# Side-chain swaps in a minibinder against a DUF1232 protein

A leucine flanked by a glutamate and an arginine, near the end of a helix, marked the site on this target, a DUF1232 domain-containing protein from Xanthomonadales.

Target sequence: MNAQLATLAPLPAALQSPTWASLHHPTRRRHLGDFLIGAEALAHFNQLLVRLRHFPLDPDQLATASRELAGQPSPTRPAGIQQRLQLAGTVEQMLSDATWQPLGDVIAPARVVVDYVHGQHALIPGNLPPVRQLDDAILVDAAWPHLAGEVDSYLDFCRLRAIEAELRGCAVGQFRFDRADWLQARRAEAGLIAHGRRVGENSYLPTPAIRSFRVY

Starting minibinder, 72 residues: SEEEGREAMREAEELLAEVERLLREVDPDSEEGQRLQRIRKVLKRLMREVDLDDPGMISIFRYFMIIMASAM

The predicted pose of the binder on its target:
Amino acid sequence: MNAQLATLAPLPAALQSPTWASLHHPTRRRHLGDFLIGAEALAHFNQLLVRLRHFPLDPDQLATASRELAGQPSPTRPAGIQQRLQLAGTVEQMLSDATWQPLGDVIAPARVVVDYVHGQHALIPGNLPPVRQLDDAILVDAAWPHLAGEVDSYLDFCRLRAIEAELRGCAVGQFRFDRADWLQARRAEAGLIAHGRRVGENSYLPTPAIRSFRVY
Amino acid sequence: SEEEGREAMREAEELLAEVERLLREVDPDSEEGQRLQRIRKVLKRLMREVDLDDPGMISIFRYFMIIMASAM
Repeated sequence: MNAQLATLAPLPAALQSPTWASLHHPTRRRHLGDFLIGAEALAHFNQLLVRLRHFPLDPDQLATASRELAGQPSPTRPAGIQQRLQLAGTVEQMLSDATWQPLGDVIAPARVVVDYVHGQHALIPGNLPPVRQLDDAILVDAAWPHLAGEVDSYLDFCRLRAIEAELRGCAVGQFRFDRADWLQARRAEAGLIAHGRRVGENSYLPTPAIRSFRVY
Repeated sequence: SEEEGREAMREAEELLAEVERLLREVDPDSEEGQRLQRIRKVLKRLMREVDLDDPGMISIFRYFMIIMASAM
């Protein structure tokens, strides 16, 4: 899975509008189909967005995004929403993995996402296809500037741990490999690649440096 | 870069050929034979899965080739 948003299906452009001053607009839409967007629920959702340093949304932006998604040919959950739900699952996995110690500034935005996805304070009711969980997806996007680097590192860590365990012939659960081991492996990799290319380019596979980075 | 990805794949092909050569020379039931079989399996999987346009995947791929070579 790629942690960068540039490879994902975009959410509707109306959600990407510049931050608003509060505007009173008598004809602005406040409905997702027949559902009237709750002012109190939106206020709470916008508090989460502001905590993530994202601009607040108004009901017209949500209604416009909802209409765009409803007009798409797919009868199922839009790919953009589904991809962001998968990212939220990865964030939850990262927070629950005892061998990974997320950087401190990642924990709060990650927790906001995970708590909202599992919470009972949904801005968008679960019975409104195709926009079900659009609010979850928006929150993932808002949090992503804070999370992307750490999630990318976590996915890399999971890959290295799994392959290292397999080469030793042991189960991942029995293999001791934590964040410090990952960091050391990445530093050793850079040194090994640079050494091999500088010294001879006959082989870039210098054996002694691999032994020096391993910690069990 | 694109050149780095092609070079990494060429190096992987050379490593795979060496692993297969060694497997012909060792007892397949020995610890060395079993280790080489795991290395071959992992190397073939990484070669199938690597996206040569993704610098992060190229970096991981090269790391594991170094690990596999050191285990041979």

Every structure and binding effect described here was computed, not measured. The binder's second helix lay against that leucine, target Leu167, while its third reached across to target Glu189 and Leu192. Each mutant carried one swap made on the working design, the best sequence up to that point.

## E7W

Binder Glu7, in helix 1, had no steady contact with the target. With E7W introduced, predicted affinity held about steady, and the swap was left out. The pose shifted, but the large tryptophan ring found no lasting partner either.

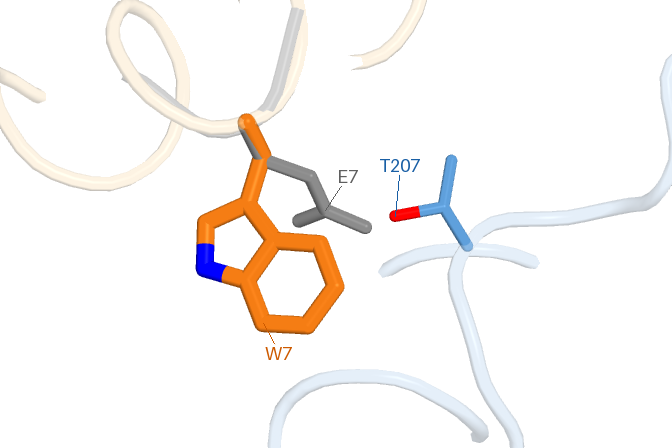
E7W near target Thr207, with the old binder laid onto the new pose, the old side chain gray, the new one orange and the target blue. Only one of the repeated predictions is pictured each time, with dashes for its possible hydrogen bonds; the text goes by what most predictions agree on, which may be fewer bonds.

## S70N

Binder Ser70, near the end of helix 3, rested against target Ile210. Computed binding after S70N was about the same, so serine stayed. In a shifted pose, asparagine met target Ala209 instead, apparently an even trade of peripheral contacts.

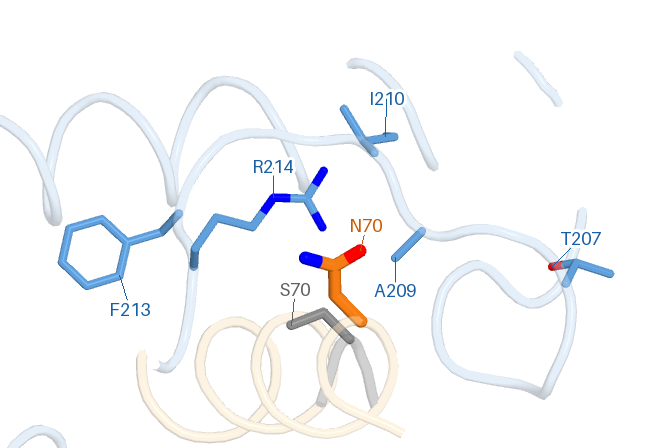
S70N with target Ala209, Ile210 and Phe213.

## V42W

Binder Val42, in helix 2, sat against target Glu166 and Leu167. In the presence of V42W, modelled binding appeared diminished, and valine was retained. The mutant could not be placed reliably on the target, perhaps because tryptophan was too bulky for the gap between the helices.

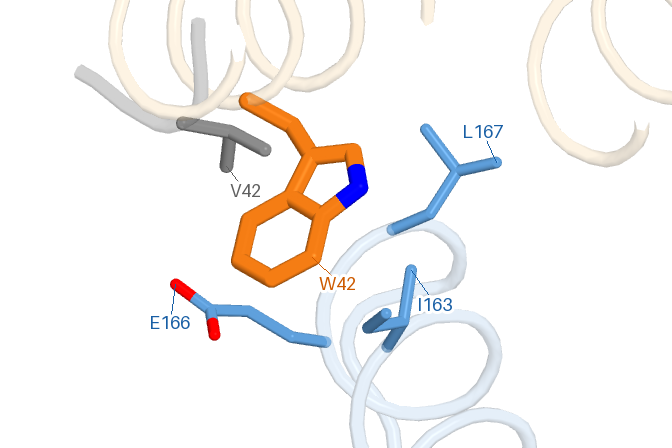
V42W with target Ile163, Glu166 and Leu167.

## R38Q

Binder Arg38, in helix 2, hydrogen-bonded to the backbone of target Leu167 and touched target Gly169. The predicted interface with R38Q was worse than the working design's, and the swap was dropped. No dependable pose emerged. The shorter, neutral glutamine may have been unable to hold the end of the target helix.

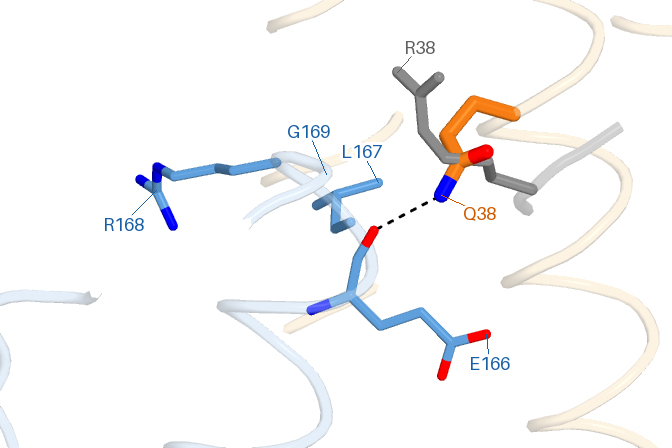
R38Q with target Leu167, Arg168 and Gly169.

## I60F

Binder Ile60, in helix 3, only grazed target Asp156, Arg159, Arg186 and Glu189. The model suggested that I60F left affinity higher than before, and the swap entered the working design. Phenylalanine lay against target Arg159, Leu160 and Ile163, with its backbone hydrogen-bonded to target Glu189, and binder Phe64 gained contact with target Leu167. The ring probably filled space that isoleucine had left open.

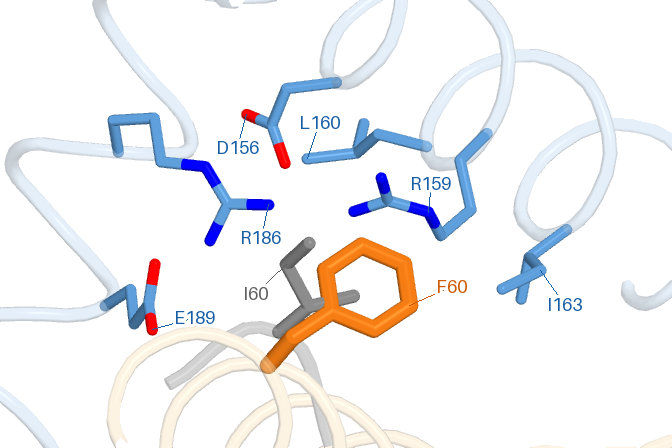
I60F with target Arg159, Leu160, Ile163 and Glu189.

## I66F

Binder Ile66, in helix 3, leaned on target Leu192. With I66F introduced, predicted affinity rose, and the swap was carried forward. The ring kept that contact and added target Pro206, while the pose moved and binder Glu11 met target Ser203 and Leu205. Both the broader nonpolar surface and the repositioning may have contributed.

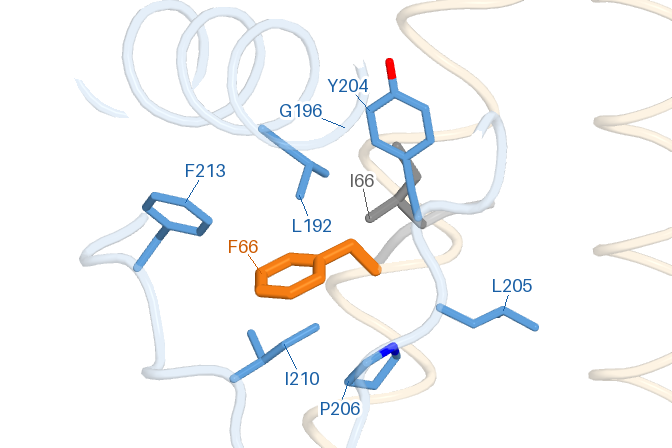
I66F with target Leu192, Tyr204 and Pro206.

## F64N

Binder Phe64, in helix 3, spanned target Leu160, Ile163, Glu164 and Leu167. Predicted binding after F64N was about the same, and the working design stood. Of those partners asparagine kept only Ile163, and the backbone bond from binder Phe60 to target Glu189 disappeared. For all its reach, the ring seemed to bring little net benefit.

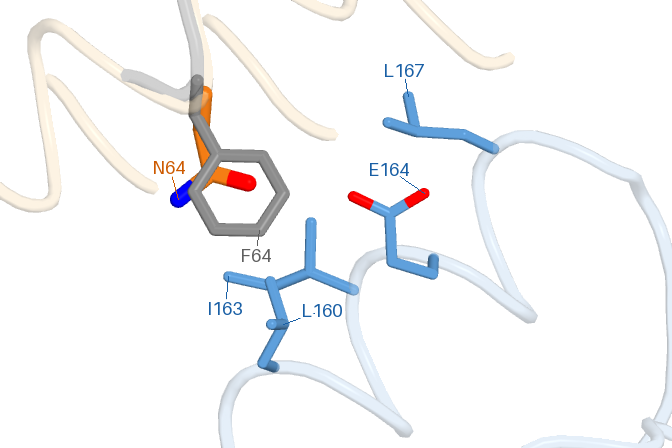
F64N with target Leu160, Ile163, Glu164 and Leu167.

## R62N

Binder Arg62, in helix 3, hydrogen-bonded to the backbone of target Asn202 and lay against target Tyr204. In the presence of R62N, computed binding appeared greatly diminished, so arginine stayed. The mutant's placement was uncertain. Asparagine probably lacked the length to engage both the loop backbone and the tyrosine.

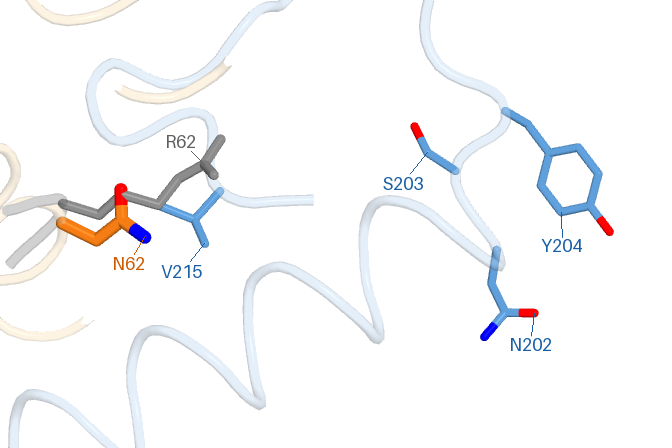
R62N with target Asn202, Ser203 and Tyr204.

## I67K

Binder Ile67, in helix 3, made only glancing contact with target Glu164 and Leu167. The modelled interface with I67K was roughly as good as the working design's, and the swap was not adopted. Lysine formed a salt bridge with target Glu164, but the cost of pulling water from both charges may have cancelled the gain.

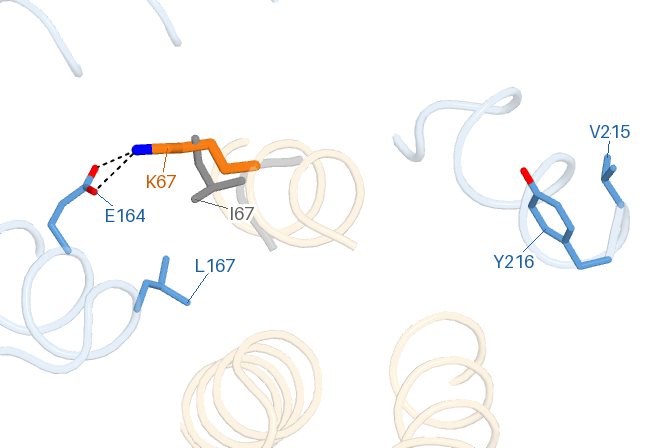
I67K with target Glu164 and Leu167.

## L15P

Binder Leu15, midway along helix 1, had no persistent target contact. The model suggested that L15P left affinity far lower than before, and leucine was kept. No reliable complex was obtained. Proline lacks the backbone hydrogen that a helix needs, so it likely disrupted the binder's own fold.

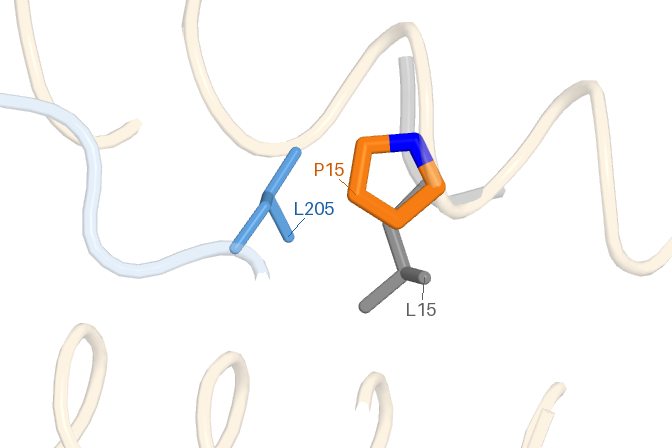
L15P near target Leu205, with the mutant laid onto the earlier design's pose.

## F64I

Binder Phe64 still lay across target Leu160, Ile163, Glu164 and Leu167. With F64I introduced, predicted affinity rose sharply, and the swap joined the working design. Isoleucine touched only target Ile163, and binder Phe60 lost its backbone bond to target Glu189. Elsewhere, binder Ser59 and Tyr63 gained contacts with target Tyr204, and binder Arg38 settled against target Leu167.

Asparagine had kept the same single partner without benefit, so shrinking the side chain was not enough. A compact and nonpolar residue may have let its neighbours seat better while still covering target Ile163.

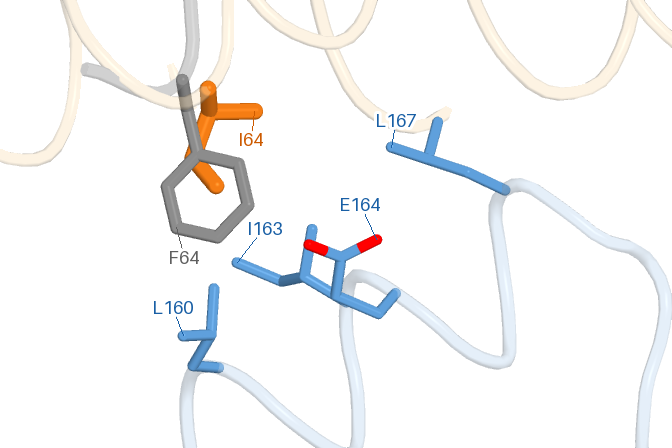
F64I with target Leu160, Ile163, Glu164 and Leu167.

## M68I

Binder Met68, in helix 3, touched target Leu167. Expected binding after M68I was about the same, and methionine remained. Isoleucine reached the same leucine, although binder Arg38 no longer packed against it. Either nonpolar side chain seemed adequate.

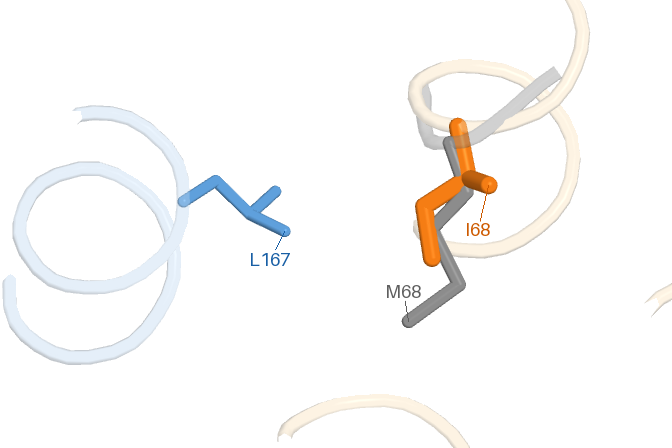
M68I with target Leu167.

## R38K

Binder Arg38 now lay along target Leu167, Arg168 and Gly169, still bonded to the leucine's backbone. In the presence of R38K, modelled binding appeared much weaker, and the swap was discarded. Lysine lost target Leu167, the pose shifted, and contacts with target Asn202 and Ser203 fell away. Together with R38Q, this suggested that arginine's reach and forked hydrogen-bonding group mattered beyond charge or polarity alone.

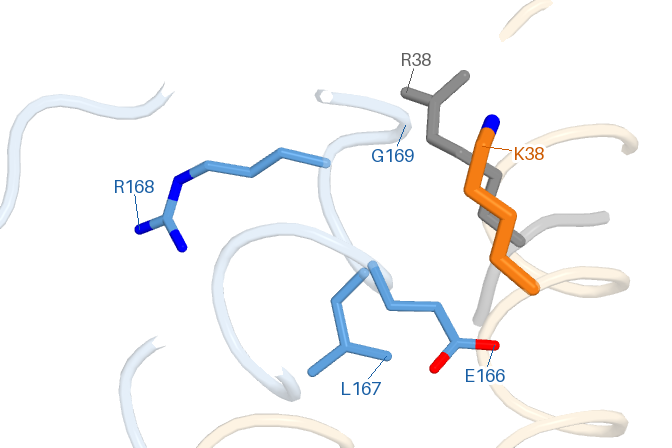
R38K with target Leu167, Arg168 and Gly169.

## R45Q

Binder Arg45, in helix 2, formed a salt bridge with target Glu166. The computed interface with R45Q was poorer than the working design's, so arginine was retained. Glutamine found no steady partner. Binder Lys41 took over the salt bridge, but the pose moved and hydrogen bonds to target Asn202 and Tyr204 were lost. The original pair probably helped orient the binder.

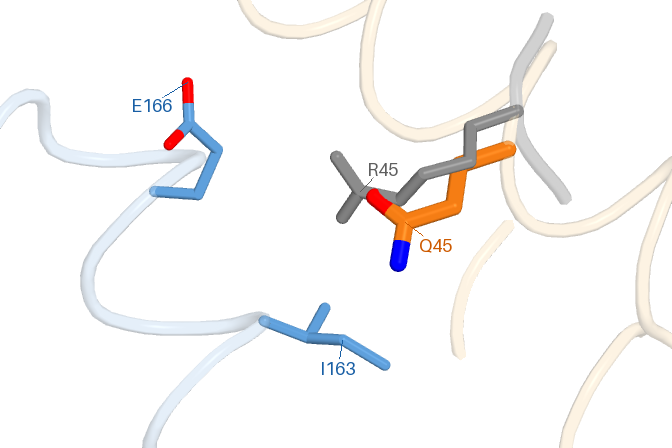
R45Q with target Ile163 and Glu166.

## I67V

Binder Ile67 still only brushed target Glu164 and Leu167. The model suggested that I67V left affinity about where it was, and isoleucine stayed. Valine skimmed the same residues. As with lysine, the result implied that little depended on this side chain.

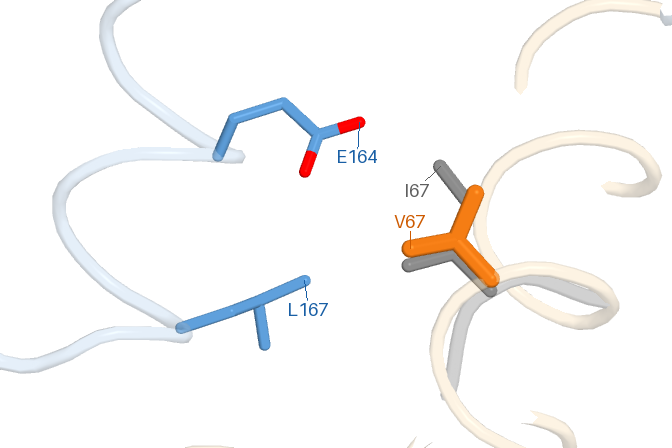
I67V with target Glu164 and Leu167.

## S59V

Binder Ser59, in helix 3, hydrogen-bonded to target Glu189 and Tyr204. With S59V introduced, predicted affinity fell, and the swap was set aside. Valine touched target Glu189 and Ile193 but had no hydroxyl for either bond, and binder Tyr63 lost contact with target Tyr204. The new packing apparently could not repay those losses.

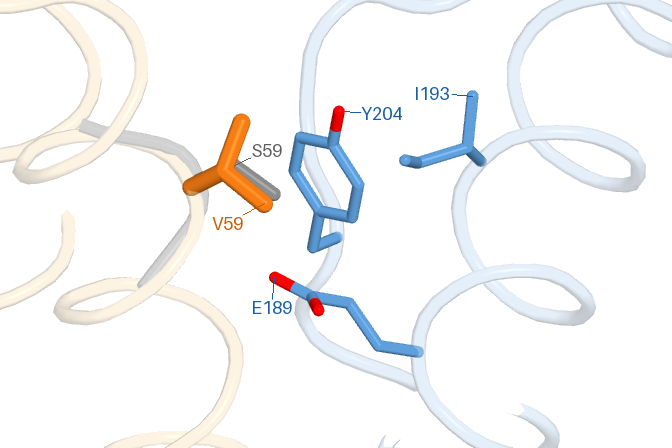
S59V with target Glu189, Ile193 and Tyr204.

## L22R

Binder Leu22, in helix 1, made no lasting contact with the target. Computed binding after L22R was about the same, and the working design was unchanged. Arginine also stayed out of the interface, which probably explained the tolerance.

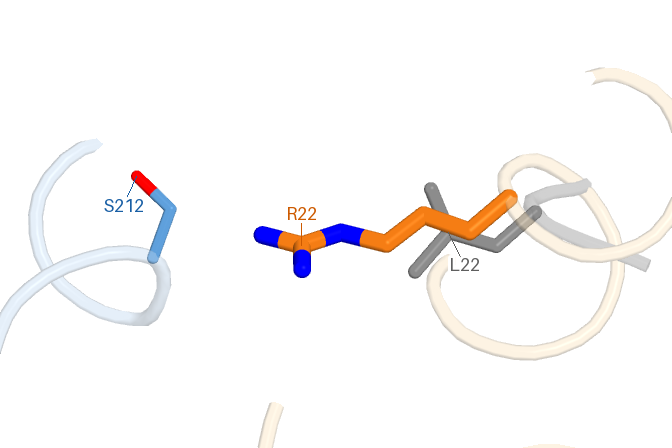
L22R with target Ser212.

## I60F, F64I and I66F together

The best design overall carried these three swaps in helix 3. It was predicted to bind far better than the starting design, and its interface was modelled with confidence.

Final sequence: SEEEGREAMREAEELLAEVERLLREVDPDSEEGQRLQRIRKVLKRLMREVDLDDPGMISFFRYIMFIMASAM

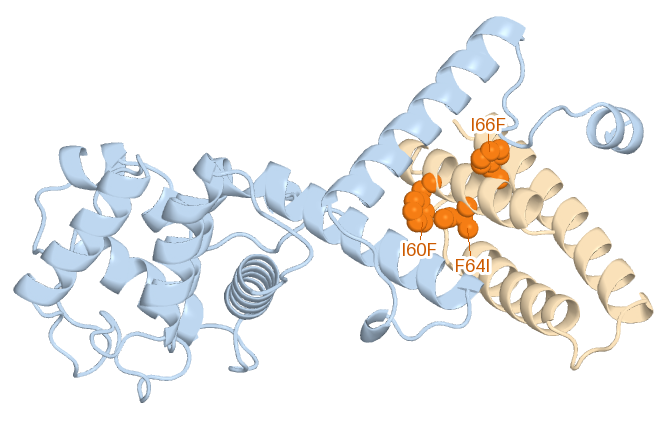
The whole final complex, with the target pale blue, the binder pale orange and the side chains changed by I60F, F64I and I66F as orange spheres.

## What this target wants from a binder

The predictions favored a nonpolar face on binder helix 3, sized position by position. Phenylalanine suited position 60, against target Arg159, Leu160 and Ile163, and position 66, against target Leu192 and Tyr204. At 64, beside target Ile163, isoleucine did far better than an aromatic ring, whereas asparagine did not. Binder Tyr63 also lay within this face, but was never varied.

Around it, the predictions favored specific polar groups on the binder: Arg38 for the backbone of target Leu167, Arg62 for the backbone of target Asn202, Arg45 for target Glu166, and the Ser59 hydroxyl for target Glu189 and Tyr204.

They disfavored shorter replacements for those arginines, even lysine at 38, along with valine at 59, tryptophan in place of the small Val42, and proline at 15 within helix 1. The swaps tried at binder positions 7, 22, 67, 68 and 70 made little predicted difference, even when one added a salt bridge.